# Antibody mutants against a DUF2958 protein

The target was a DUF2958 domain-containing protein from Campylobacterota: MSKLIPQTLRSNIPDLCETEGSTNPLCHVKLFTPDSNWTWFIIEFSKADAKTCYGYVQGMDSELGYFTLEELESIHGPLGLAIERDISFTPTPLAQIKKDEHESR

We started from this Fv, its heavy (H:) and light (L:) chains each numbered sequentially: VH: EVQLVQSGAEVKKPGESLKISCKGSGYISRDSFFGWVRQMPGKGLEWMGDILPLSSVPYYSEKFKVQVTISADKSISTAYLQWSSLKASDTAMYYCARIEDRRGRMYSYWGQGTLVTVSS VL: DIVMTQTPLSLSVTPGQPASISCRSSQSLLLNDGKNKLHWYLQKPGQSPQLLIYEASNRYEGVPDRFSGSGSGTDFTLKISRVEAEDVGVYYCMQSLGKLRTFGQGTKVEIK

Here is the predicted structure of the unmutated complex.
């Protein structure tokens, strides 16, 4: 079982497709590359397979999409560092994430 | 051009197993769901289930969840519909379809259909 | 499950005349994004279904402008302003709210 999303947080994350009608869903978890500029914000997490996520990905471009914890665990940055969870992150609306991204450019 | 190509027509006997396929040709987004839809002879469309190939767990119609298995192989952009033991009442046309837009979740592309005939 | 009810189930139309098909859902299909998760399909004789209208009112690519969709919430209408011979077939509404899908029973459109 992946440690990127602790069990204590999983019950608070909507199941896959549960936020479909929301224009401003909460991002519950922030994962990032400590040695590059990639960030994953988790909006939905599959309760059925405990692997599949839907979220907002900041990398070369910023976009919403599906990804798996297995894929994230396989990613290492330029210095060989694994993806980490931002333990200080609190659930934050997607619009605020996008606003903060725009203002930091 | 994006197309969905289904496996060919099948003639089977009751009790036999069957697995039919639907392969996406052209670019298929990793975020696209595949759906399966049944049409019995002379009848309307019935939704059977959807699957995101990235996921290991499909969504089923309650009517079909114990009758069939839906699966996918993301590496070859292919979805499958499978019976462990066919019945004569499984005689129907089976369509696969693709959801392009997660937010709309409507079927925008359809396969040509696979006719399954189950008779003694 | 959300129940989708179409009326009429059969429609016989003189070429060039308008046609109207109603679809009603057992619960609202309007989500917080302001979009109705209701879509219209045509299945011509011997063919696979094809998408006509998505999210209640948007024509899909290549669909002639004689097709229009309207409605919100639980009540939706597909209109064909002038029926042509190529429009014969069975029309289905489908809801896509959440994880499940439901088709209406279909409305068969024939030429008189």
């Amino acid at each position: 079982m992946s440690k990127l999303i602790p069990q204590t947080l999983r019950s608070n994350i909507p199941d896959l497709c549960e936020t479909e009608g929301s224009t401003n869903p909460l991002c519950h978890v922030k994962l990032f590359t400590p040695d590059s500029n990639w960030t994953w914000f988790i909006i939905e997490f599959s309760k059925a397979d405990a692997k599949t996520c839907y979220g907002y990905v900041q990398g070369m471009d910023s976009e919403l999409g599906y990804f798996t914890l297995e894929e994230l665990e396989s990613i290492h940055g330029p210095l060989g560092l694994a993806i980490e969870r931002d333990i200080s992150f609190t659930p934050t609306p997607l619009a605020q994430i996008k606003k903060d991204e725009h203002e930091s450019r | 051009e994006v197309q969905l190509v289904q496996s060919g027509a099948e003639v089977k006997k009751p009790g036999e197993s069957l697995k039919i396929s639907c392969k996406g040709s052209g670019y298929i987004s990793r975020d696209s769901f595949f759906g399966w839809v049944r049409q019995m002879p002379g009848k309307g469309l019935e939704w059977m289930g959807d699957i995101l190939p990235l996921s290991s767990v499909p969504y089923y119609s309650e009517k079909f969840k114990v009758q069939v298995t839906i699966s996918a192989d993301k590496s070859i952009s292919t979805a499958y519909l499978q019976w462990s033991s066919l019945k004569a009442s499984d005689t129907a046309m089976y369509y696969c379809a693709r959801i392009e837009d997660r937010r709309g979740r409507m079927y925008s592309y359809w396969g040509q259909g696979t006719l399954v005939t189950v008779s003694s | 499950d959300i129940v989708m009810t179409q009326t009429p189930l059969s429609l016989s139309v003189t070429p060039g005349q308008p046609a109207s098909i109603s679809c009603r859902s057992s619960q609202s299909l309007l989500l917080n994004d302001g979009k109705n998760k209701l879509h219209w399909y045509l299945q011509k004789p011997g063919q696979s279904p094809q998408l006509l209208i998505y999210e209640a009112s948007n024509r899909y690519e290549g669909v002639p402008d004689r097709f229009s969709g309207s409605g919100s919430g639980t009540d939706f209408t597909l209109k064909i302003s002038r029926v042509e011979a190529e429009d014969v077939g069975v029309y289905y509404c489908m809801q896509s709210l959440g994880k499940l899908r439901t088709f209406g029973q279909g409305t068969k459109v024939e030429i008189k």

Every structure and change in binding here was predicted, not measured.

## F to W at position H:33

The H:W33 mutant was a keeper, predicted to bind better. Both rings packed against target Y66, the larger indole perhaps covering it more fully. This became the parent sequence.

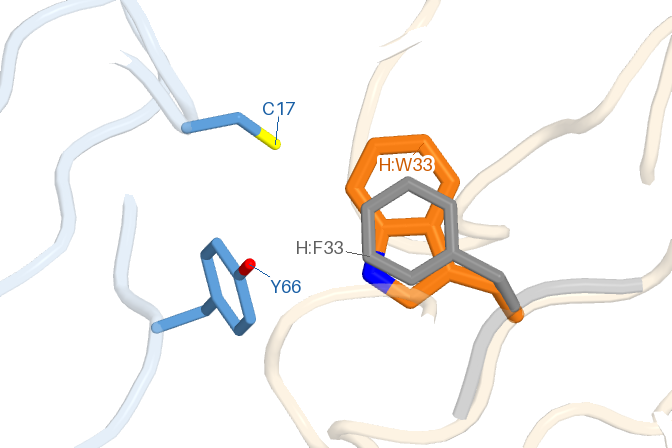
F (gray) to W (orange) at H:33, with target C17 and Y66 (blue). These views use one predicted model apiece and draw its polar contacts as dashes; a bond that most other predictions lack is treated as absent in the text.

## K to V at position L:37

With L:V37 present, the predicted hold stayed about the same. Lysine and valine both merely grazed target E20, so little seemed at stake. The parent sequence stood.

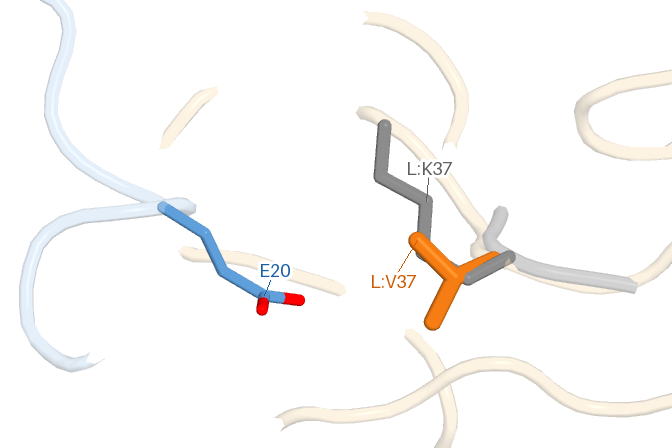
K to V at L:37, with target E20.

## L to I at position H:54, R to K at H:105, S to K at L:96, K to Y at L:99

Carrying these four mutations, the binder formed a weaker predicted interaction than the parent sequence. H:I54 added target T52 to its contacts, and L:K96 made a salt bridge to target E20. But H:K105 let go of E20, and L:Y99 lost the bridge to target D15. The losses may have outweighed the gains.

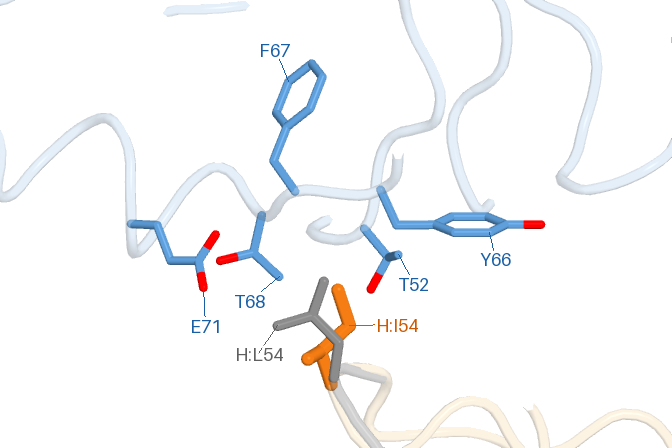
L to I at H:54, with target T52, Y66, F67 and T68.

## V to L at position H:57, G to K at H:104, K to V at L:37, L to R at L:97

Under these mutations, the modelled interface became far stronger, and all four entered the parent sequence. The longer H:L57 packed against target D49 and T52, where valine had met A48 and D49, and H:S55 switched its hydrogen bond from D49 to T52.

L:R97 only brushed target E20, while H:K104 and L:V37 had no lasting contact. Repacking may have helped, as may extra positive charge near an acidic surface, but we could credit no single mutation.

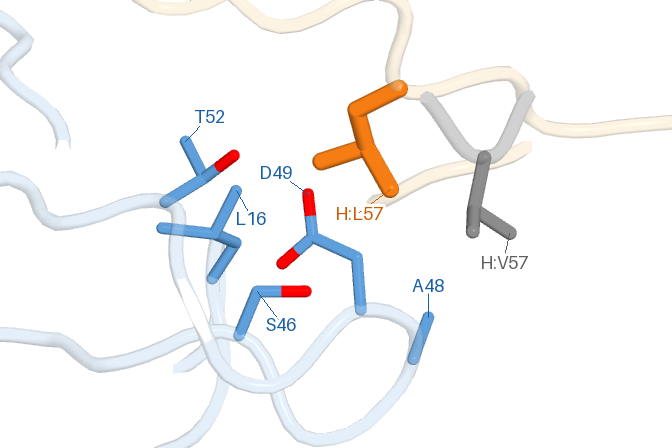
V to L at H:57, with target A48, D49 and T52.

## R to H at position H:103

The H:H103 mutant brought no predicted gain or loss and was left behind. A glancing contact with target Y54 disappeared, as did a hydrogen bond from H:W33 to target Y66, suggesting that neither mattered much.

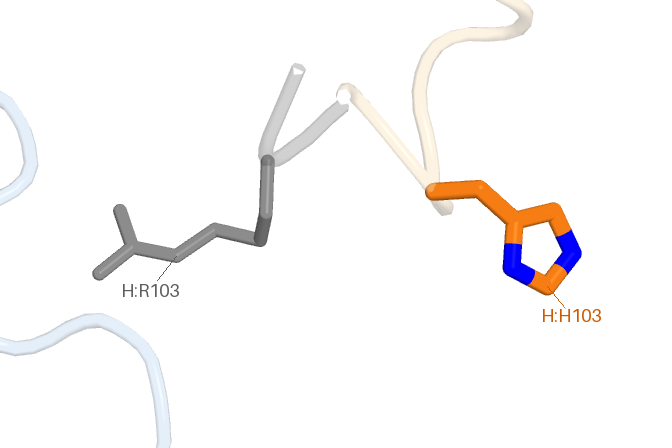
R to H at H:103, with the old binder laid onto the new pose.

## L to I at position H:54, P to T at H:58, R to E at H:103

With these three present, the predicted hold tightened, giving us a new parent sequence. H:I54 still packed against target Y66, H:T58 remained out of steady contact, and H:E103 skimmed target Y54 as arginine had. Elsewhere, H:W33 lost its hydrogen bond to Y66 but reached target L16. The mutated residues' own contacts did not explain the gain.

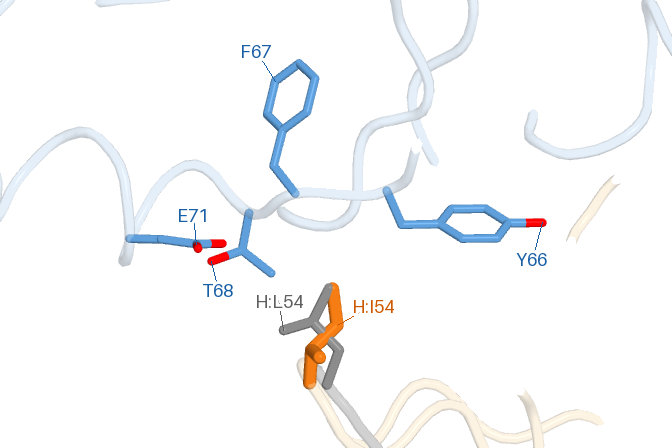
L to I at H:54, with target Y66, F67 and T68.

## L to V at position H:52, L to N at H:57, S to V at L:96, K to Y at L:99

With this set, the computed interaction was far weaker than that of the parent sequence. No reliable pose emerged, leaving us only the old contacts: H:L52 against target Y66, H:L57 against target D49 and T52, and L:K99 paired with target D15. Shrinking one leucine and making the other polar may have undone that packing.

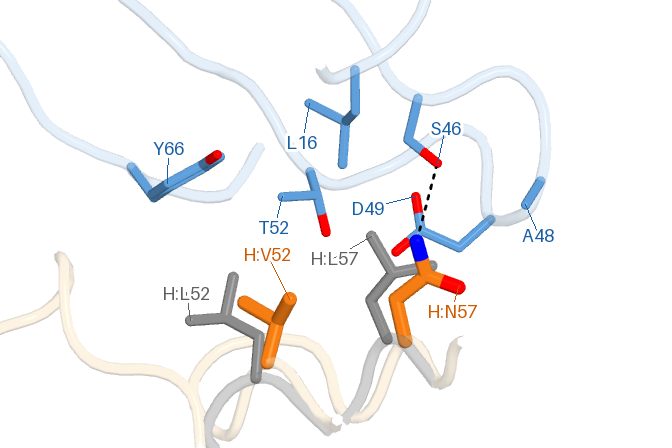
L to N at H:57 and L to V at H:52, with target D49, T52 and Y66.

## W to I at position H:33, L to M at H:57, R to N at H:102, G to L at L:98

Under these mutations, the predicted interface became far weaker, and the binder could not be placed with confidence. Previously, H:W33 and H:R102 had both leaned on target Y66, H:L57 had met target D49 and T52, and the L:G98 backbone had hydrogen-bonded to target E20. Several supports were probably disturbed together.

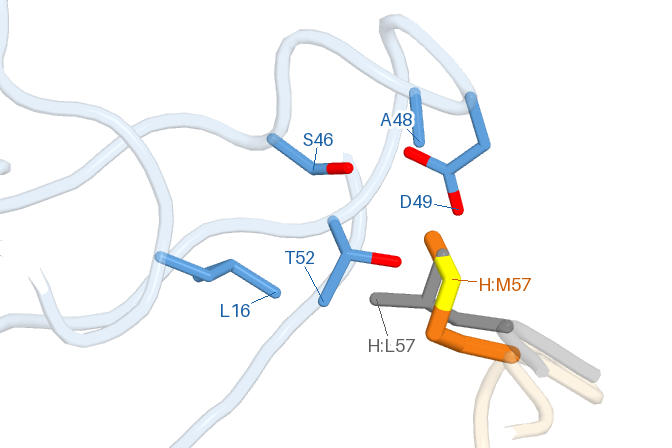
L to M at H:57, with target D49 and T52.

## D to N at position H:31, L to G at L:31, K to F at L:99

This triple mutant was one to drop, predicted to bind worse. H:N31 preserved the hydrogen bond to the backbone of target Y66, so suspicion fell on the light chain. L:G31 had no side chain to rest against target E20 and G21, and L:F99 gave up the bridge to target D15 while gaining L16, which H:W33 lost.

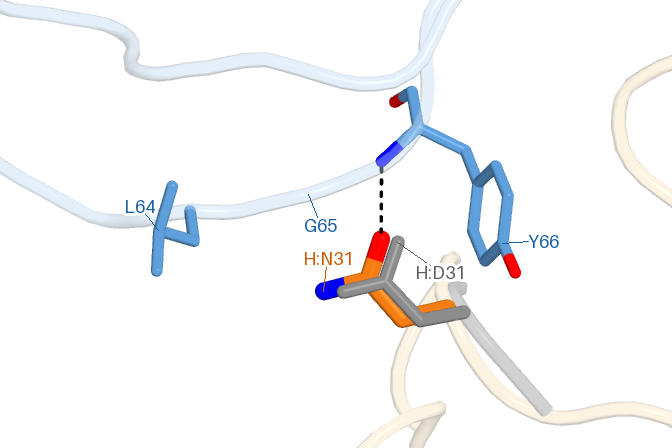
D to N at H:31, with target L64, G65 and Y66.

## R to L at position H:30, I to P at H:54, S to E at H:55, Y to D at H:59

Once these were present, the predicted hold loosened greatly, leaving no trustworthy pose. H:R30 had formed a salt bridge with target E71, which leucine could not do, and H:S55 had hydrogen-bonded to target K51 and T52. Proline may also have bent the loop, and the acidic target may have repelled the new carboxylates.

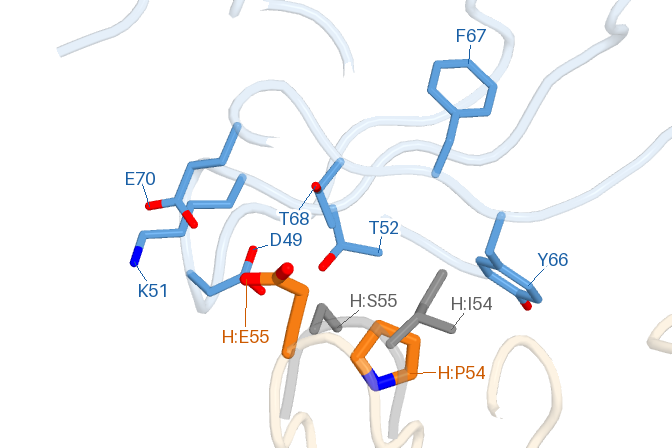
S to E at H:55 and I to P at H:54, with target D49, K51, T52 and Y66.

## R to H at position L:97

Carrying L:H97, the binder roughly matched the parent sequence in predicted binding. Either residue only brushed target E20, so a full positive charge seemed unnecessary here. Arginine stayed.

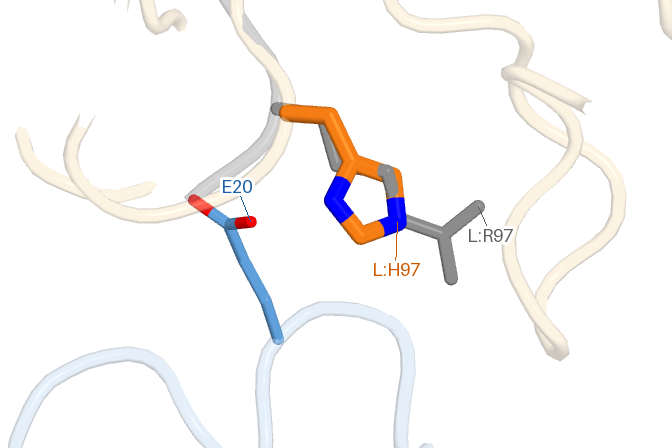
R to H at L:97, with target E20.

## Y to I at position H:59, R to H at H:102, R to K at H:105, K to R at L:99

Under this combination, the modelled interface became weaker. H:K105 and L:R99 kept the bridges to target E20 and D15. H:H102 gained a hydrogen bond to the backbone of target L64 but lost the bridge to target E44, plausibly a poor trade. H:I59 and H:W33 also lost touch with target L16.

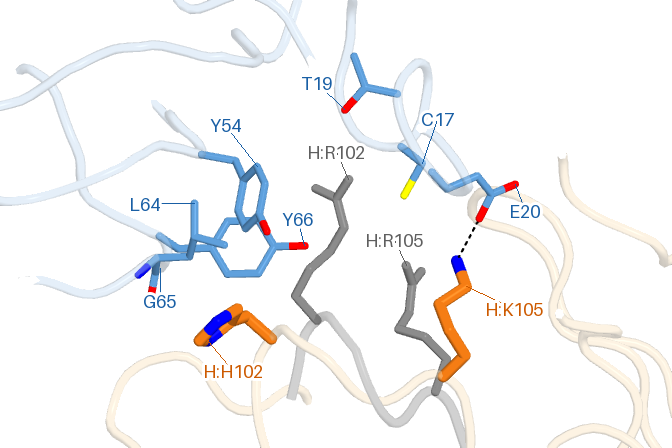
R to H at H:102 and R to K at H:105, with target E20, Y54, L64 and Y66.

## D to G at position H:31, Y to F at H:59, D to Y at L:33, S to L at L:96

This mutant was dropped, with poorer predicted binding. L:Y33 spread across target G21, S22 and T23 but lost the backbone hydrogen bond to G21. H:G31 lost the bond to the backbone of target Y66, and H:W33 left target L16. Extra packing apparently could not repay those losses.

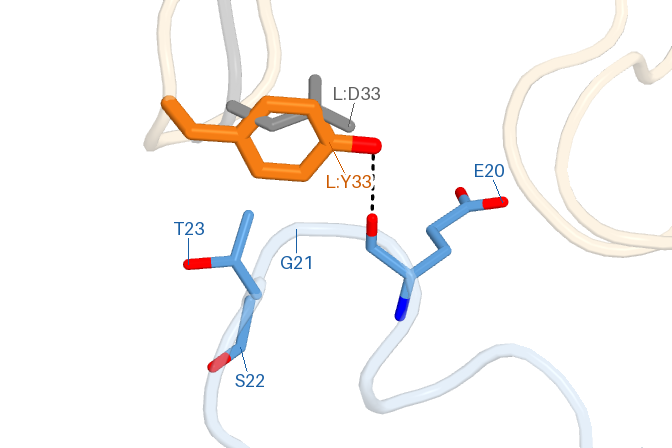
D to Y at L:33, with target G21, S22 and T23.

## R to N at position H:102

With H:N102 alone, the predicted hold loosened. Arginine had bridged to target E44 and lain against target Y54 and Y66; the short, neutral asparagine kept only Y66. Neighbouring contacts shifted too, with H:R30 losing its hydrogen bond to the Y66 backbone. Both reach and charge seemed to count.

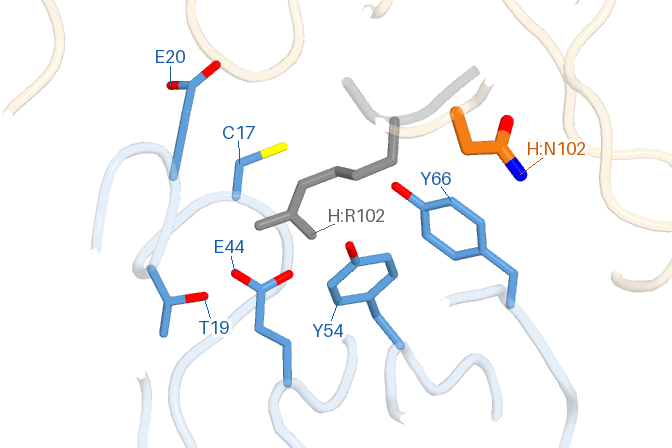
R to N at H:102, with target E44, Y54 and Y66.

## W to F at position H:33

Carrying H:F33 again, the binder formed a weaker computed interaction than the parent sequence. Phenylalanine kept target Y66 but fell short of target L16. As in the first mutant, the larger ring appeared to fill this spot better.

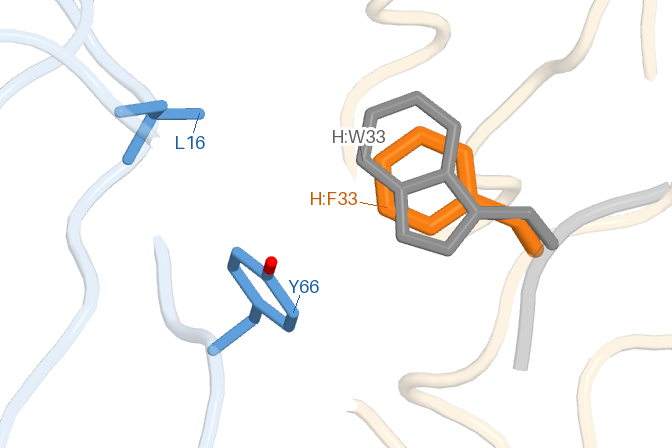
W to F at H:33, with target L16 and Y66.

## W to F at position H:33, M to P at H:106, D to N at L:33

Under these three, the predicted interface became far weaker. H:F33 again lost target L16, while L:N33 retained its contacts with target G21. Neither residue at H:106 steadily touched the target, so contacts did not explain the larger drop; proline may have distorted CDR-H3.

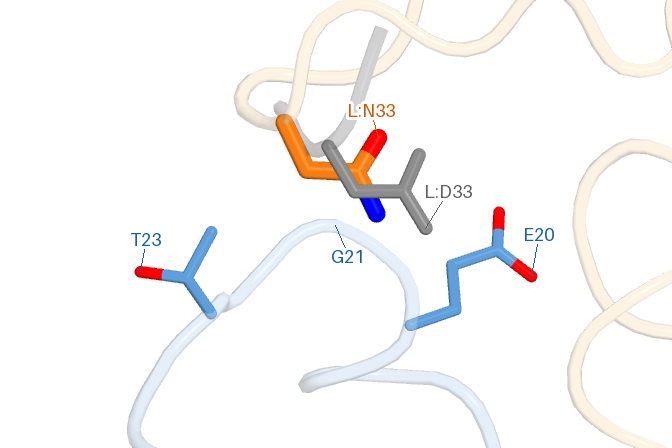
D to N at L:33, with target E20, G21 and T23.

## N to P at position L:32, D to N at L:33, K to L at L:99

This mutant came out about even in predicted binding and was not adopted. L:P32 settled against target G21, and L:N33 kept the backbone bond there. L:L99 lost the bridge to target D15 but packed against L16 as well as C17. Elsewhere, H:R102 gained target C17 and H:W33 lost target Y66. New packing may have balanced the losses.

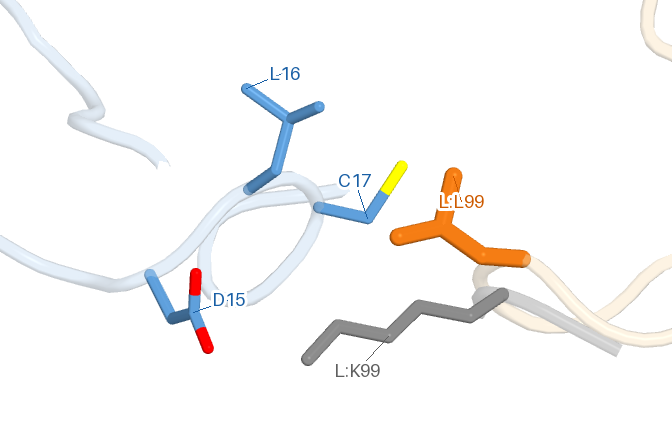
K to L at L:99, with target D15, L16 and C17.

## The final design and what the predictions favored

The best design was the sixth mutant, predicted to bind far better than the start: VH: EVQLVQSGAEVKKPGESLKISCKGSGYISRDSWFGWVRQMPGKGLEWMGDILPISSLTYYSEKFKVQVTISADKSISTAYLQWSSLKASDTAMYYCARIEDREKRMYSYWGQGTLVTVSS VL: DIVMTQTPLSLSVTPGQPASISCRSSQSLLLNDGKNVLHWYLQKPGQSPQLLIYEASNRYEGVPDRFSGSGSGTDFTLKISRVEAEDVGVYYCMQSRGKLRTFGQGTKVEIK

It carried H:W33, H:I54, H:L57, H:T58, H:E103, H:K104, L:V37 and L:R97.

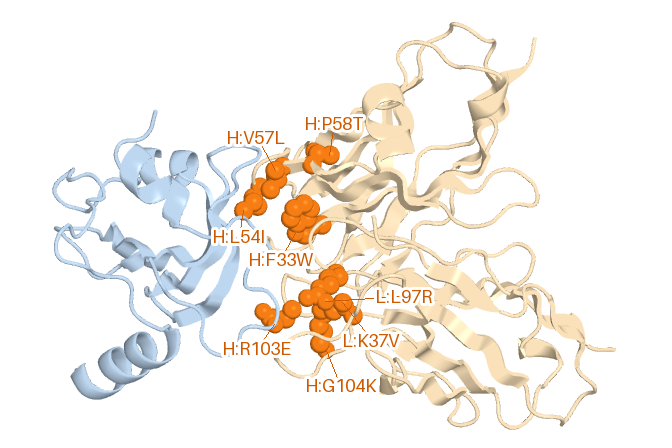
The final complex, target pale blue and binder pale orange, with side chains changed from the start as orange spheres.

So what did this target want? The predictions favored hydrophobic cover around target Y66, from H:L52, H:I54 and a large aromatic at H:33 that also reached target L16. Beside these, leucine at H:57 and a small hydrogen-bonding serine at H:55 fitted target T52.

They also favored long, positive side chains facing the target's acids: H:R102 to E44, the clearest case, then H:R30 to E71, H:R105 to E20 and L:K99 to D15, although leucine replaced that last one in one combination without evident cost. H:D31, L:D33 and L:G98 supplied hydrogen bonds, and L:L31 covered target E20 and G21.

The clearest things to avoid were a smaller residue at H:33 and a short, neutral one at H:102. Less certainly, because they came in combinations, the predictions disfavored glycine at H:31 or L:31, proline at H:54 or H:106, and acids at H:55 or H:59.